Substitutions in a minibinder against 3-methyl-2-oxobutanoate hydroxymethyltransferase

The target is 3-methyl-2-oxobutanoate hydroxymethyltransferase from Actinomycetes: MSAYGSSETPAPKRLRTRHIQAMKAEGRPISALTSYDALSAKIFAEAGVDILLVGDSAANVVLGRQSTLEMSVDEMVMLGRAVAAAAPRPLVVVDLPFGSYEVSTQQGVGTAIELMKRTGADAVKLEGDRPELISAVVNAGIPVMAHLGFTPQSEHALGGFVVQGKGEAGQDLLRSARSVQDAGAFAVVLEMVPQEIAREITQTLDIPTIGIGAGNGTDGQILVWTDAFGLGRGRAPRFVRRFADVASVLEDAARKYVQSVGDRSFPAEAESFSDGGK

The starting design is a 93-residue minibinder with three helices: GGRRSREEELEALKRRIQAELRRRFEEQERLFLEEMERRGMDDDKLYEFQYLFKSGFREIYAKRVLGGNYDVDAVFRELVEKMSRVAEALARS

Predicted structure:
């Protein structure tokens, strides 16, 4: 560090929700990525990512499931514990998985408590305009990241999706954003929201907005890391920029390994143990 | 203890309904995605459908089950009808 310029003392050892909120107040963009294991968590922390989300998307991304609904609390605990232990600075957020909070406020609070106790994460994320649940979880001492999109107006979110930004669906979303803030959420994810609406919500709220498919006018950005870094081979959604082609890197390395095993060039003598001479 | 409150009994019922709907919806999501692929829809449309399917289930479940409607078949049909319209709208875009 000193060899190439001034060294900066890092921010507090682990980011807290107040630091994330301060970033909005200071106009500093917030970076977030999903993470589902200790290896990615450590790498992303070293790269300076502010928030790691242990997303219920793990069902598709890591566990190879076709259904987006198939994720259990125990599985979230396993992944969340690994990420929280490995990520020394980023704020670690764990999703309440599908089916763990929709029955009642009591169900959702119980799930949030279990996840926090068993993972050591810093906060939980849950979806929807659910002020009673959010308030109850926050009152239990657990920070909540809310997550909104055009969910209540699914038919309005389709194909001919309004780019006007000021229609009825946009005003409903703004009201929901205020609702989750008033209930005590420390931040809100905006997914697949026209950029004009996302910018208006961002300017209206005191809490940070974190966008995915919501334009660059939010306070921060989140992506599913395997989409963003090209671990999958298919096309990513259009709002995902590919920052790398990790799948090709892994495939090329594996092909080299397979070839070297096949022609017996690996292991070489230097990679081997011998008797009598060593 | 031997006696549950009325609230505990209602929550147990809602958990059973949620579990049953979850199983049916997991199967239905797969069927939608297979049909959309057969019709040649690209990955952007499949991604948007999956997002909306998850969100739509939560919306309908909240309105119906939390509003006291425990008719699993009716809740399931409502979601399927809504998501069929979503799939058709994506096909036309």
């Amino acid at each position: 560090m000193s060899a190439y310029g001034s060294s900066e003392t890092p921010a507090p050892k682990r980011l807290r929700t107040r630091h994330i909120q301060a970033m909005k107040a200071e106009g500093r963009p917030i970076s977030a990525l999903t993470s589902y294991d200790a290896l990615s968590a450590k790498i992303f922390a070293e790269a300076g990512v502010d928030i790691l989300l242990v997303g219920d998307s793990a069902a598709n991304v890591v566990l190879g499931r076709q259904s987006t609904l198939e994720m259990s609390v125990d599985e979230m605990v396993m992944l969340g514990r690994a990420v929280a232990a490995a990520a020394p600075r980023p704020l670690v957020v764990v999703d309440l998985p599908f089916g763990s909070y929709e029955v009642s406020t009591q169900q959702g609070v119980g799930t949030a408590i279990e996840l926090m106790k068993r993972t050591g994460a810093d906060a939980v994320k849950l979806e929807g305009d659910r002020p009673e649940l959010i308030s109850a979880v926050v009152n239990a001492g657990i920070p909540v990241m809310a997550h909104l999109g055009f969910t209540p107006q699914s038919e309005h979110a389709l194909g001919g999706f309004v780019v006007q930004g000021k229609g009825e669906a946009g005003q409903d979303l703004l009201r929901s954003a205020r609702s989750v803030q008033d209930a005590g959420a420390f931040a809100v994810v905006l997914e697949m929201v026209p950029q004009e609406i996302a910018r208006e919500i961002t300017q209206t709220l005191d809490i940070p907005t974190i966008g995915i498919g919501a334009g660059n006018g939010t306070d921060g950005q989140i992506l599913v890391w395997t989409d963003a870094f090209g671990l999958g081979r298919g096309r990513a959604p259009r709002f995902v920029r590919r920052f790398a082609d990790v799948a090709s890197v892994l495939e090329d390395a594996a092909r080299k390994y397979v070839q070297s095993v096949g022609d017996r060039s690996f292991p070489a003598e230097a990679e081997s143990f011998s008797d009598g001479g060593k | 203890g031997g006696r549950r409150s009325r609230e505990e009994e209602l929550e147990a019922l809602k958990r059973r309904i949620q579990a049953e709907l979850r199983r049916r919806f997991e199967e239905q999501e797969r069927l939608f995605l297979e049909e959309m692929e057969r019709r040649g829809m690209d990955d952007d449309k499949l991604y948007e459908f999956q997002y909306l399917f998850k969100s739509g289930f939560r919306e309908i479940y909240a309105k119906r089950v939390l509003g006291g409607n425990y008719d699993v078949d009716a809740v399931f049909r409502e979601l399927v009808e809504k998501m069929s319209r979503v799939a058709e709208a994506l096909a036309r875009s």

The site on the target combines acidic residues (D56, E70, E102, E127 and E191) with hydrophobic surfaces, one formed by L69, F98 and V103 and another by M192, P237 and F239. The loop carrying P237 also holds the basic R235 and R238. The binder meets this site mostly through helices 1 and 2, with a little contact from helix 3.

All structures and binding effects described here are computed, not measured. Each mutant is compared with its parent, meaning the best design up to that point, and substitutions always refer to the binder.

R30N with E59H leaves predicted binding essentially unchanged. Position 30, in helix 1, has no consistent target contact as either arginine or asparagine. In helix 2, E59 only grazes the target's T151 and Q153, while the histidine rests against the target's G149. The binder shifts on the site, gaining some contacts and losing others, which may amount to an even trade. The starting design remains the parent.

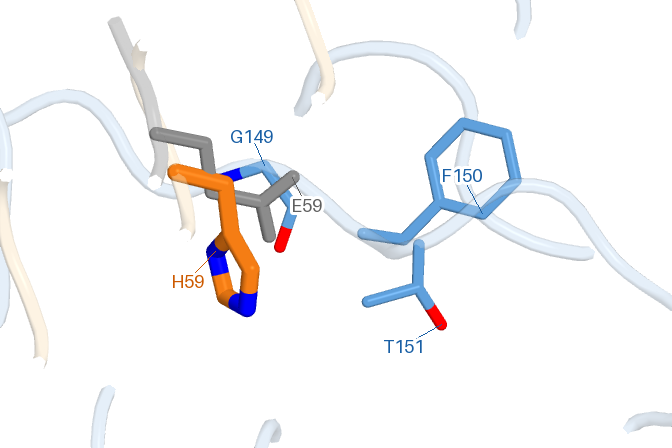
E59H near target G149, F150 and T151, with the old binder laid onto the new pose, the old side chain in gray, the new one in orange and target residues in blue. Only one of the repeated predictions is pictured each time, with dashes for its possible hydrogen bonds; some don't hold up in repeat predictions, and the text doesn't count them.

Q18R performs about as well as the parent in silico. The glutamine, in helix 1, lies against the target's G99 and hydrogen bonds to its E102. Arginine finds no lasting partner, even with that acid available. The glutamine's contacts therefore seem dispensable in this background, or are offset by small packing changes elsewhere. The substitution is not kept.

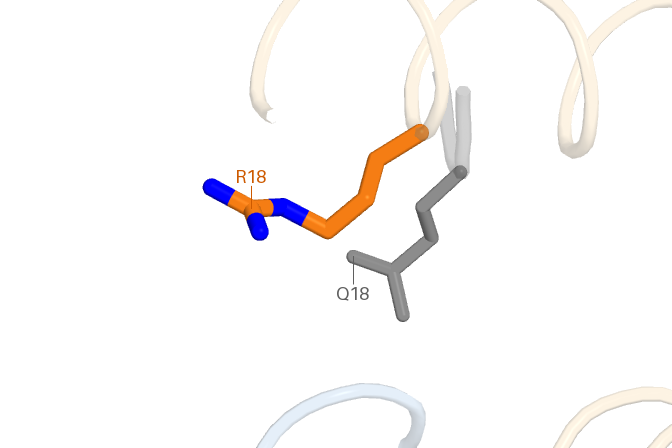
Q18R, with the old binder laid onto the new pose and no target residue near enough to draw.

With Y47M, predicted binding is weaker. This helix 2 tyrosine hydrogen bonds to the target's E191 and sits against its M192, P237 and F239. The mutant cannot be placed reliably on the target, so its contacts are unknown. Methionine is hydrophobic but has neither a flat ring nor a hydroxyl, and this mixed polar and nonpolar spot probably makes use of both. Y47 stays.

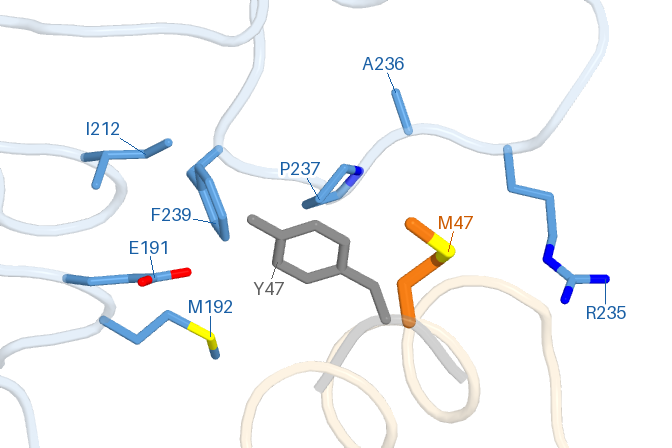
Y47M among target E191, M192, P237 and F239.

F57W together with R58E underperforms in silico and is dropped. In the parent, both helix 2 residues touch the target's F98, and R58 also forms a hydrogen bond to target Y101 and salt bridges with target E102 and E127. No dependable model of the mutant complex emerges. Placing a negative charge between two acids is a likely cause, although the larger ring at position 57 could contribute too.

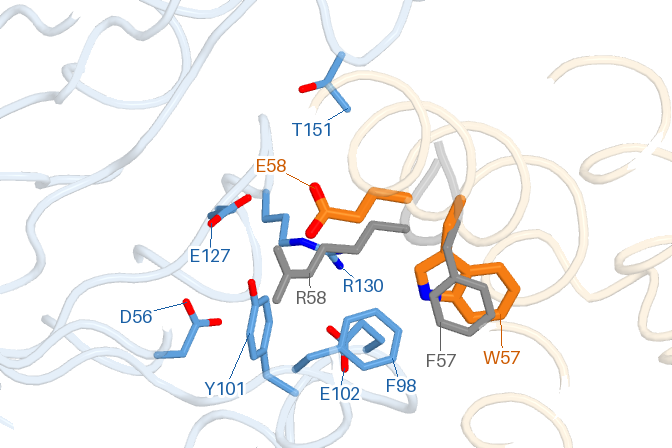
F57W and R58E, laid onto the parent's pose, with target F98, Y101, E102 and E127.

R58Y on its own is disfavored by the calculation. The mutant's position on the target is uncertain, so the explanation has to come from the parent. Tyrosine could in principle pack against the target's aromatic rings and donate a hydrogen bond, but it cannot replace the salt bridges to target E102 and E127. That suggests the charge matters here, and the arginine is retained.

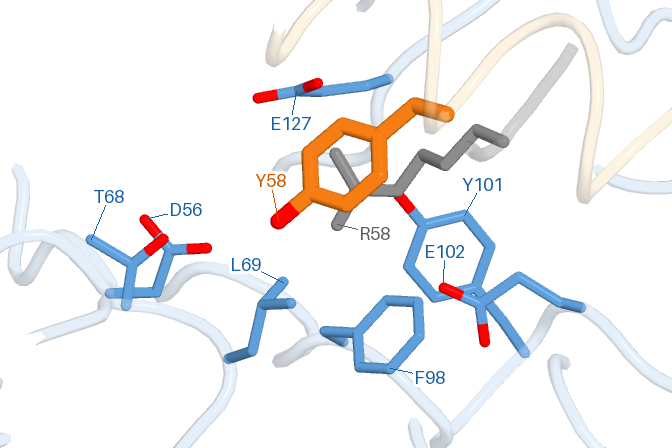
R58Y beside target F98, Y101, E102 and E127.

For Q50D plus L66D, both in helix 2, predicted binding is reduced. The parent's Q50 just brushes the target's Q66, and its L66 makes a hydrophobic contact with the target's V103. The calculation finds no convincing arrangement for the mutant. Losing the leucine contact and adding negative charge toward an acidic site are both plausible costs, and this pair cannot separate them. Neither substitution is kept.

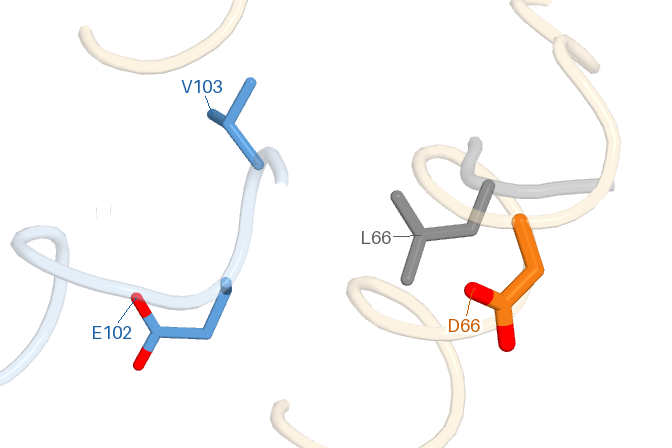
L66D, laid onto the parent's pose, near target E102 and V103.

R15Y makes no appreciable difference to predicted binding. The arginine in helix 1 leans on the target's Q107, whereas the tyrosine has no persistent contact. A few other contacts come and go, including a new one between binder V65 and target V103. The contact at position 15 appears to contribute little, and the parent stays the same.

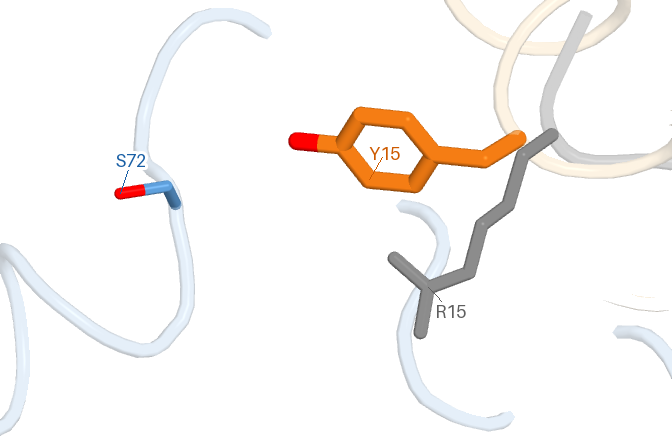
R15Y near target S72, with the old binder laid onto the new pose.

Y61F outperforms the parent in silico by a wide margin. The tyrosine, in helix 2, packs against the target's E102, and phenylalanine keeps that contact while also reaching target V103. The only chemical difference is the hydroxyl, so a reasonable inference is that the plain ring settles better here, with no polar group to strip of water. Elsewhere, binder Q18 and Y51 gain hydrogen bonds to the backbone of target G99 and G149 respectively, and binder F53 meets target L69, though a few other packing contacts are lost. This mutant becomes the parent.

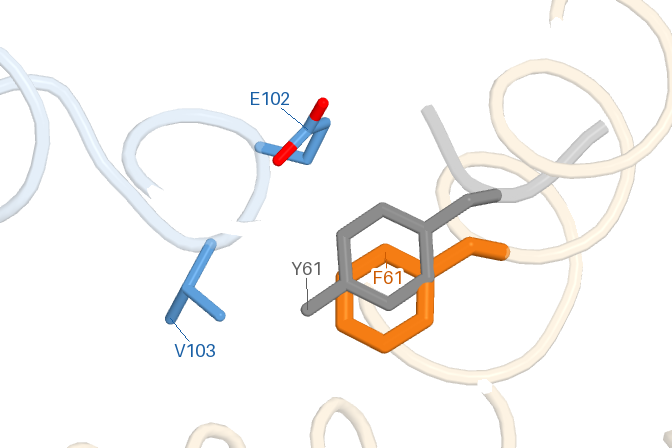
Y61F with target E102 and V103.

Combining R58I with A89S makes predicted binding much weaker. In the parent, R58 still bridges the target's E102 and E127, and A89 in helix 3 touches the target's L158. The mutant has no trustworthy bound model. A short, uncharged isoleucine cannot form those salt bridges, which fits the earlier results at position 58, but the serine's share is unknown. Both are discarded.

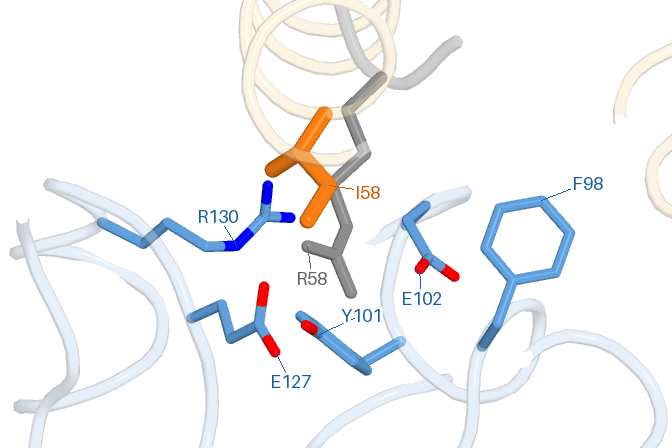
R58I with target F98, Y101, E102, E127 and R130.

The helix 1 pair E11A and R30A is strongly disfavored by the calculation. E11 hydrogen bonds to the target's S104, and in this parent R30 lies against the target's Q66. Alanine would be expected to give up both interactions, although the mutant cannot be positioned well enough to check. Such modest contacts do not readily explain so large a drop, and neither substitution can be blamed alone. The parent keeps both residues.

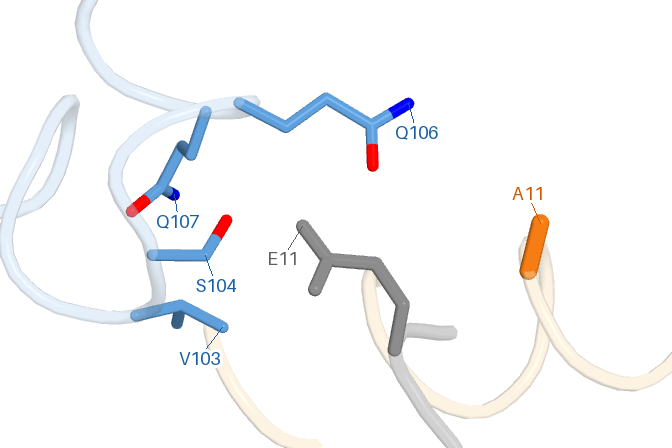
E11A, laid onto the parent's pose, near target V103, S104, Q106 and Q107.

With Y51I, predicted binding is about the same. The tyrosine in helix 2 hydrogen bonds to the backbone of target G149 and contacts target T151 and E191. Isoleucine loses the hydrogen bond and packs against target E191 and M192. Hydrophobic packing seems to be an adequate replacement here, but it brings no gain and Y51 stays.

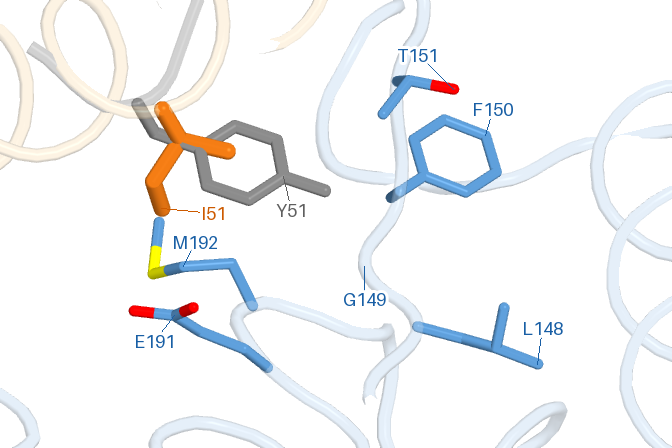
Y51I among target G149, T151, E191 and M192.

K54R underperforms heavily in silico. The lysine, in helix 2, forms salt bridges with the target's D56 and E127 while lying against its L69 and F98. Arginine keeps target E127 and L69, but pairs with target E191 in place of D56 and leaves F98. Binder Q18 and F53 also lose contacts they gained with Y61F. Since the charge is the same, the likely problem is geometry: the longer side chain and broad guanidinium group may not fit where lysine's compact amine does. K54 is retained.

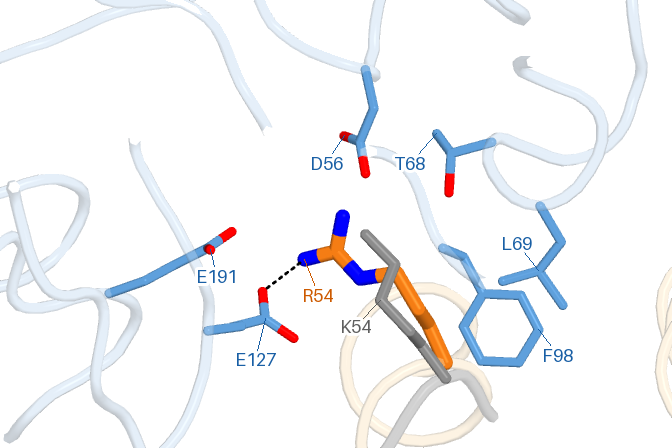
K54R with target D56, L69, F98, E127 and E191.

R30H with R58K greatly reduces predicted binding. The histidine loses the contact with target Q66. Lysine at 58 keeps a salt bridge to target E127 but lacks the one to target E102 and the hydrogen bond to target Y101, and the whole binder shifts. Arginine can engage several partners at once, so positive charge alone may be insufficient at 58. That reading is tentative because position 30 changes too. The pair is not carried forward.

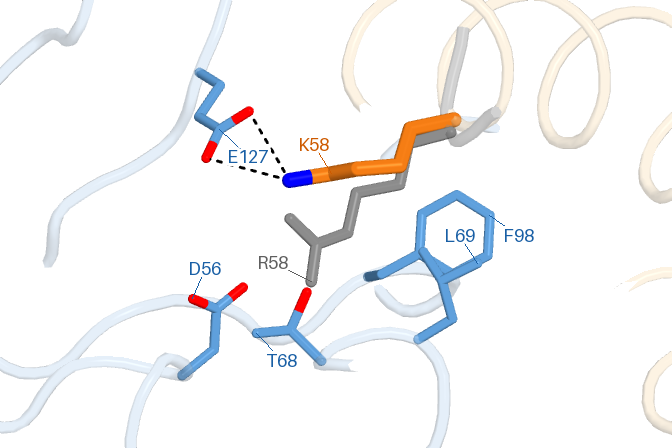
R58K near target L69, F98 and E127, with the old binder laid onto the new pose.

The calculation is indifferent to Q18Y. In this parent, the glutamine hydrogen bonds to the target's G99 backbone, E102 and Q107. Tyrosine preserves the bonds to G99 and E102 and lays its ring against target G99, E102 and V103. The position evidently has room for an aromatic side chain, but with no net benefit the parent is unchanged.

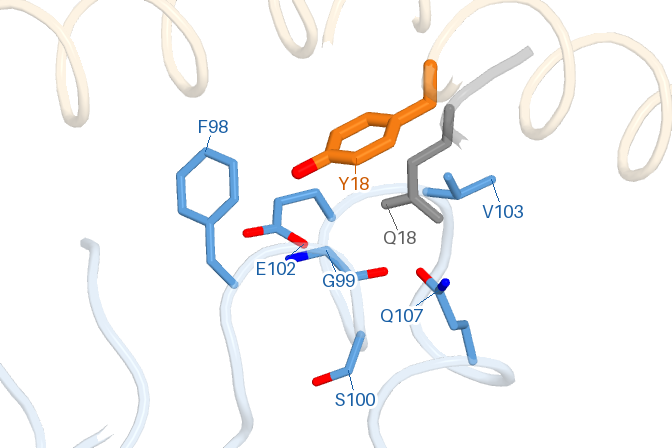
Q18Y beside target G99, E102, V103 and Q107.

D43A gives stronger predicted binding. The aspartate, near the start of helix 2, touches target R235 and hydrogen bonds to its backbone. Alanine gives up that bond and packs against both R235 and A236 of the target. The aspartate forms no salt bridge there, so its hydrogen bond may not repay the cost of partly burying a charge, whereas a methyl group can sit against the loop cheaply. D43A joins Y61F in the parent.

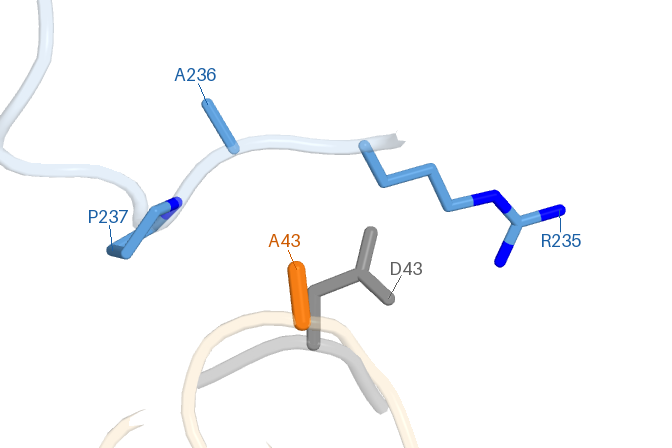
D43A with target R235, A236 and P237.

Q18F with E26V, both in helix 1, is favored by the calculation. Phenylalanine trades the glutamine's hydrogen bonds for packing across the target's F98, G99, E102 and V103. Valine keeps the glutamate's packing on target L69 and E70, losing a hydrogen bond to the E70 backbone but also removing a negative charge close to that acid. Better nonpolar contact and relief of repulsion are both plausible, and neither substitution is tested alone. The two are carried forward together.

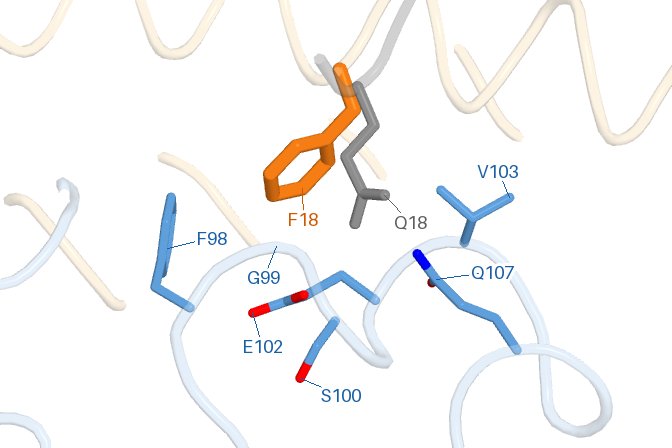
Q18F with target F98, G99, E102 and V103.

V86L plus L90F, in helix 3, leaves predicted binding about where it is. V86 rests on the target's H156, while the leucine only skims its L158. Position 90 has no regular contact with either side chain. The extra bulk seems to find little to engage at this edge of the interface, and the pair is not kept.

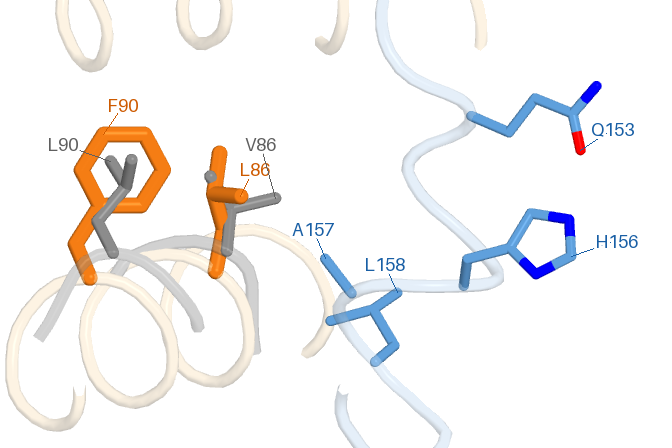
V86L and L90F with target Q153, H156, A157 and L158.

The best design in the series carries Q18F, E26V, D43A and Y61F. It far outperforms the starting design in silico, and its interface is modelled with confidence.

Its sequence is: GGRRSREEELEALKRRIFAELRRRFVEQERLFLEEMERRGMDADKLYEFQYLFKSGFREIFAKRVLGGNYDVDAVFRELVEKMSRVAEALARS

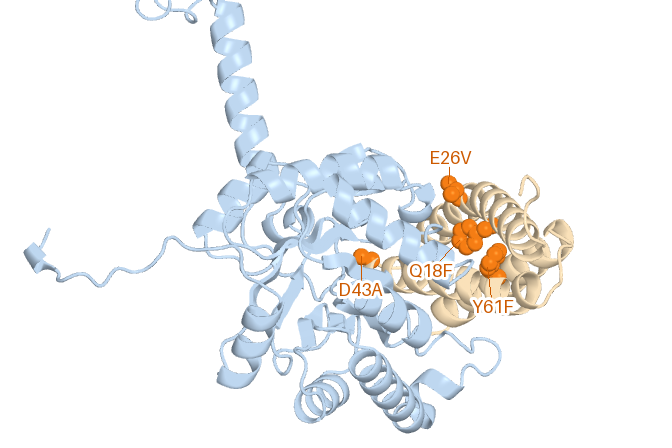
The whole final complex, with the target in pale blue, the binder in pale orange and the side chains that differ from the start as orange spheres.

Against this target, the predictions favor a binder whose helix 2 presents two well-matched positive charges to the acidic cluster. Lysine at 54 pairs with target D56 and E127, and arginine at 58 pairs with target E102 and E127 while hydrogen bonding to target Y101. They also favor tyrosine at 47, where the hydroxyl can reach target E191 and the ring can lie against target M192, P237 and F239.

Around those anchors, the calculation prefers nonpolar side chains: phenylalanine at 61 against target V103, alanine at 43 against the target's R235 loop, and, as a pair, phenylalanine at 18 and valine at 26. Binder positions 15, 51, 59, 86 and 90 tolerate the substitutions tried without any predicted gain.

The predictions argue against replacing binder Y47, K54 or R58, and against assuming that lysine and arginine are interchangeable. With less certainty, because the evidence comes from double mutants, they also disfavor aspartates at binder positions 50 and 66 and trimming binder E11 and R30 to alanine.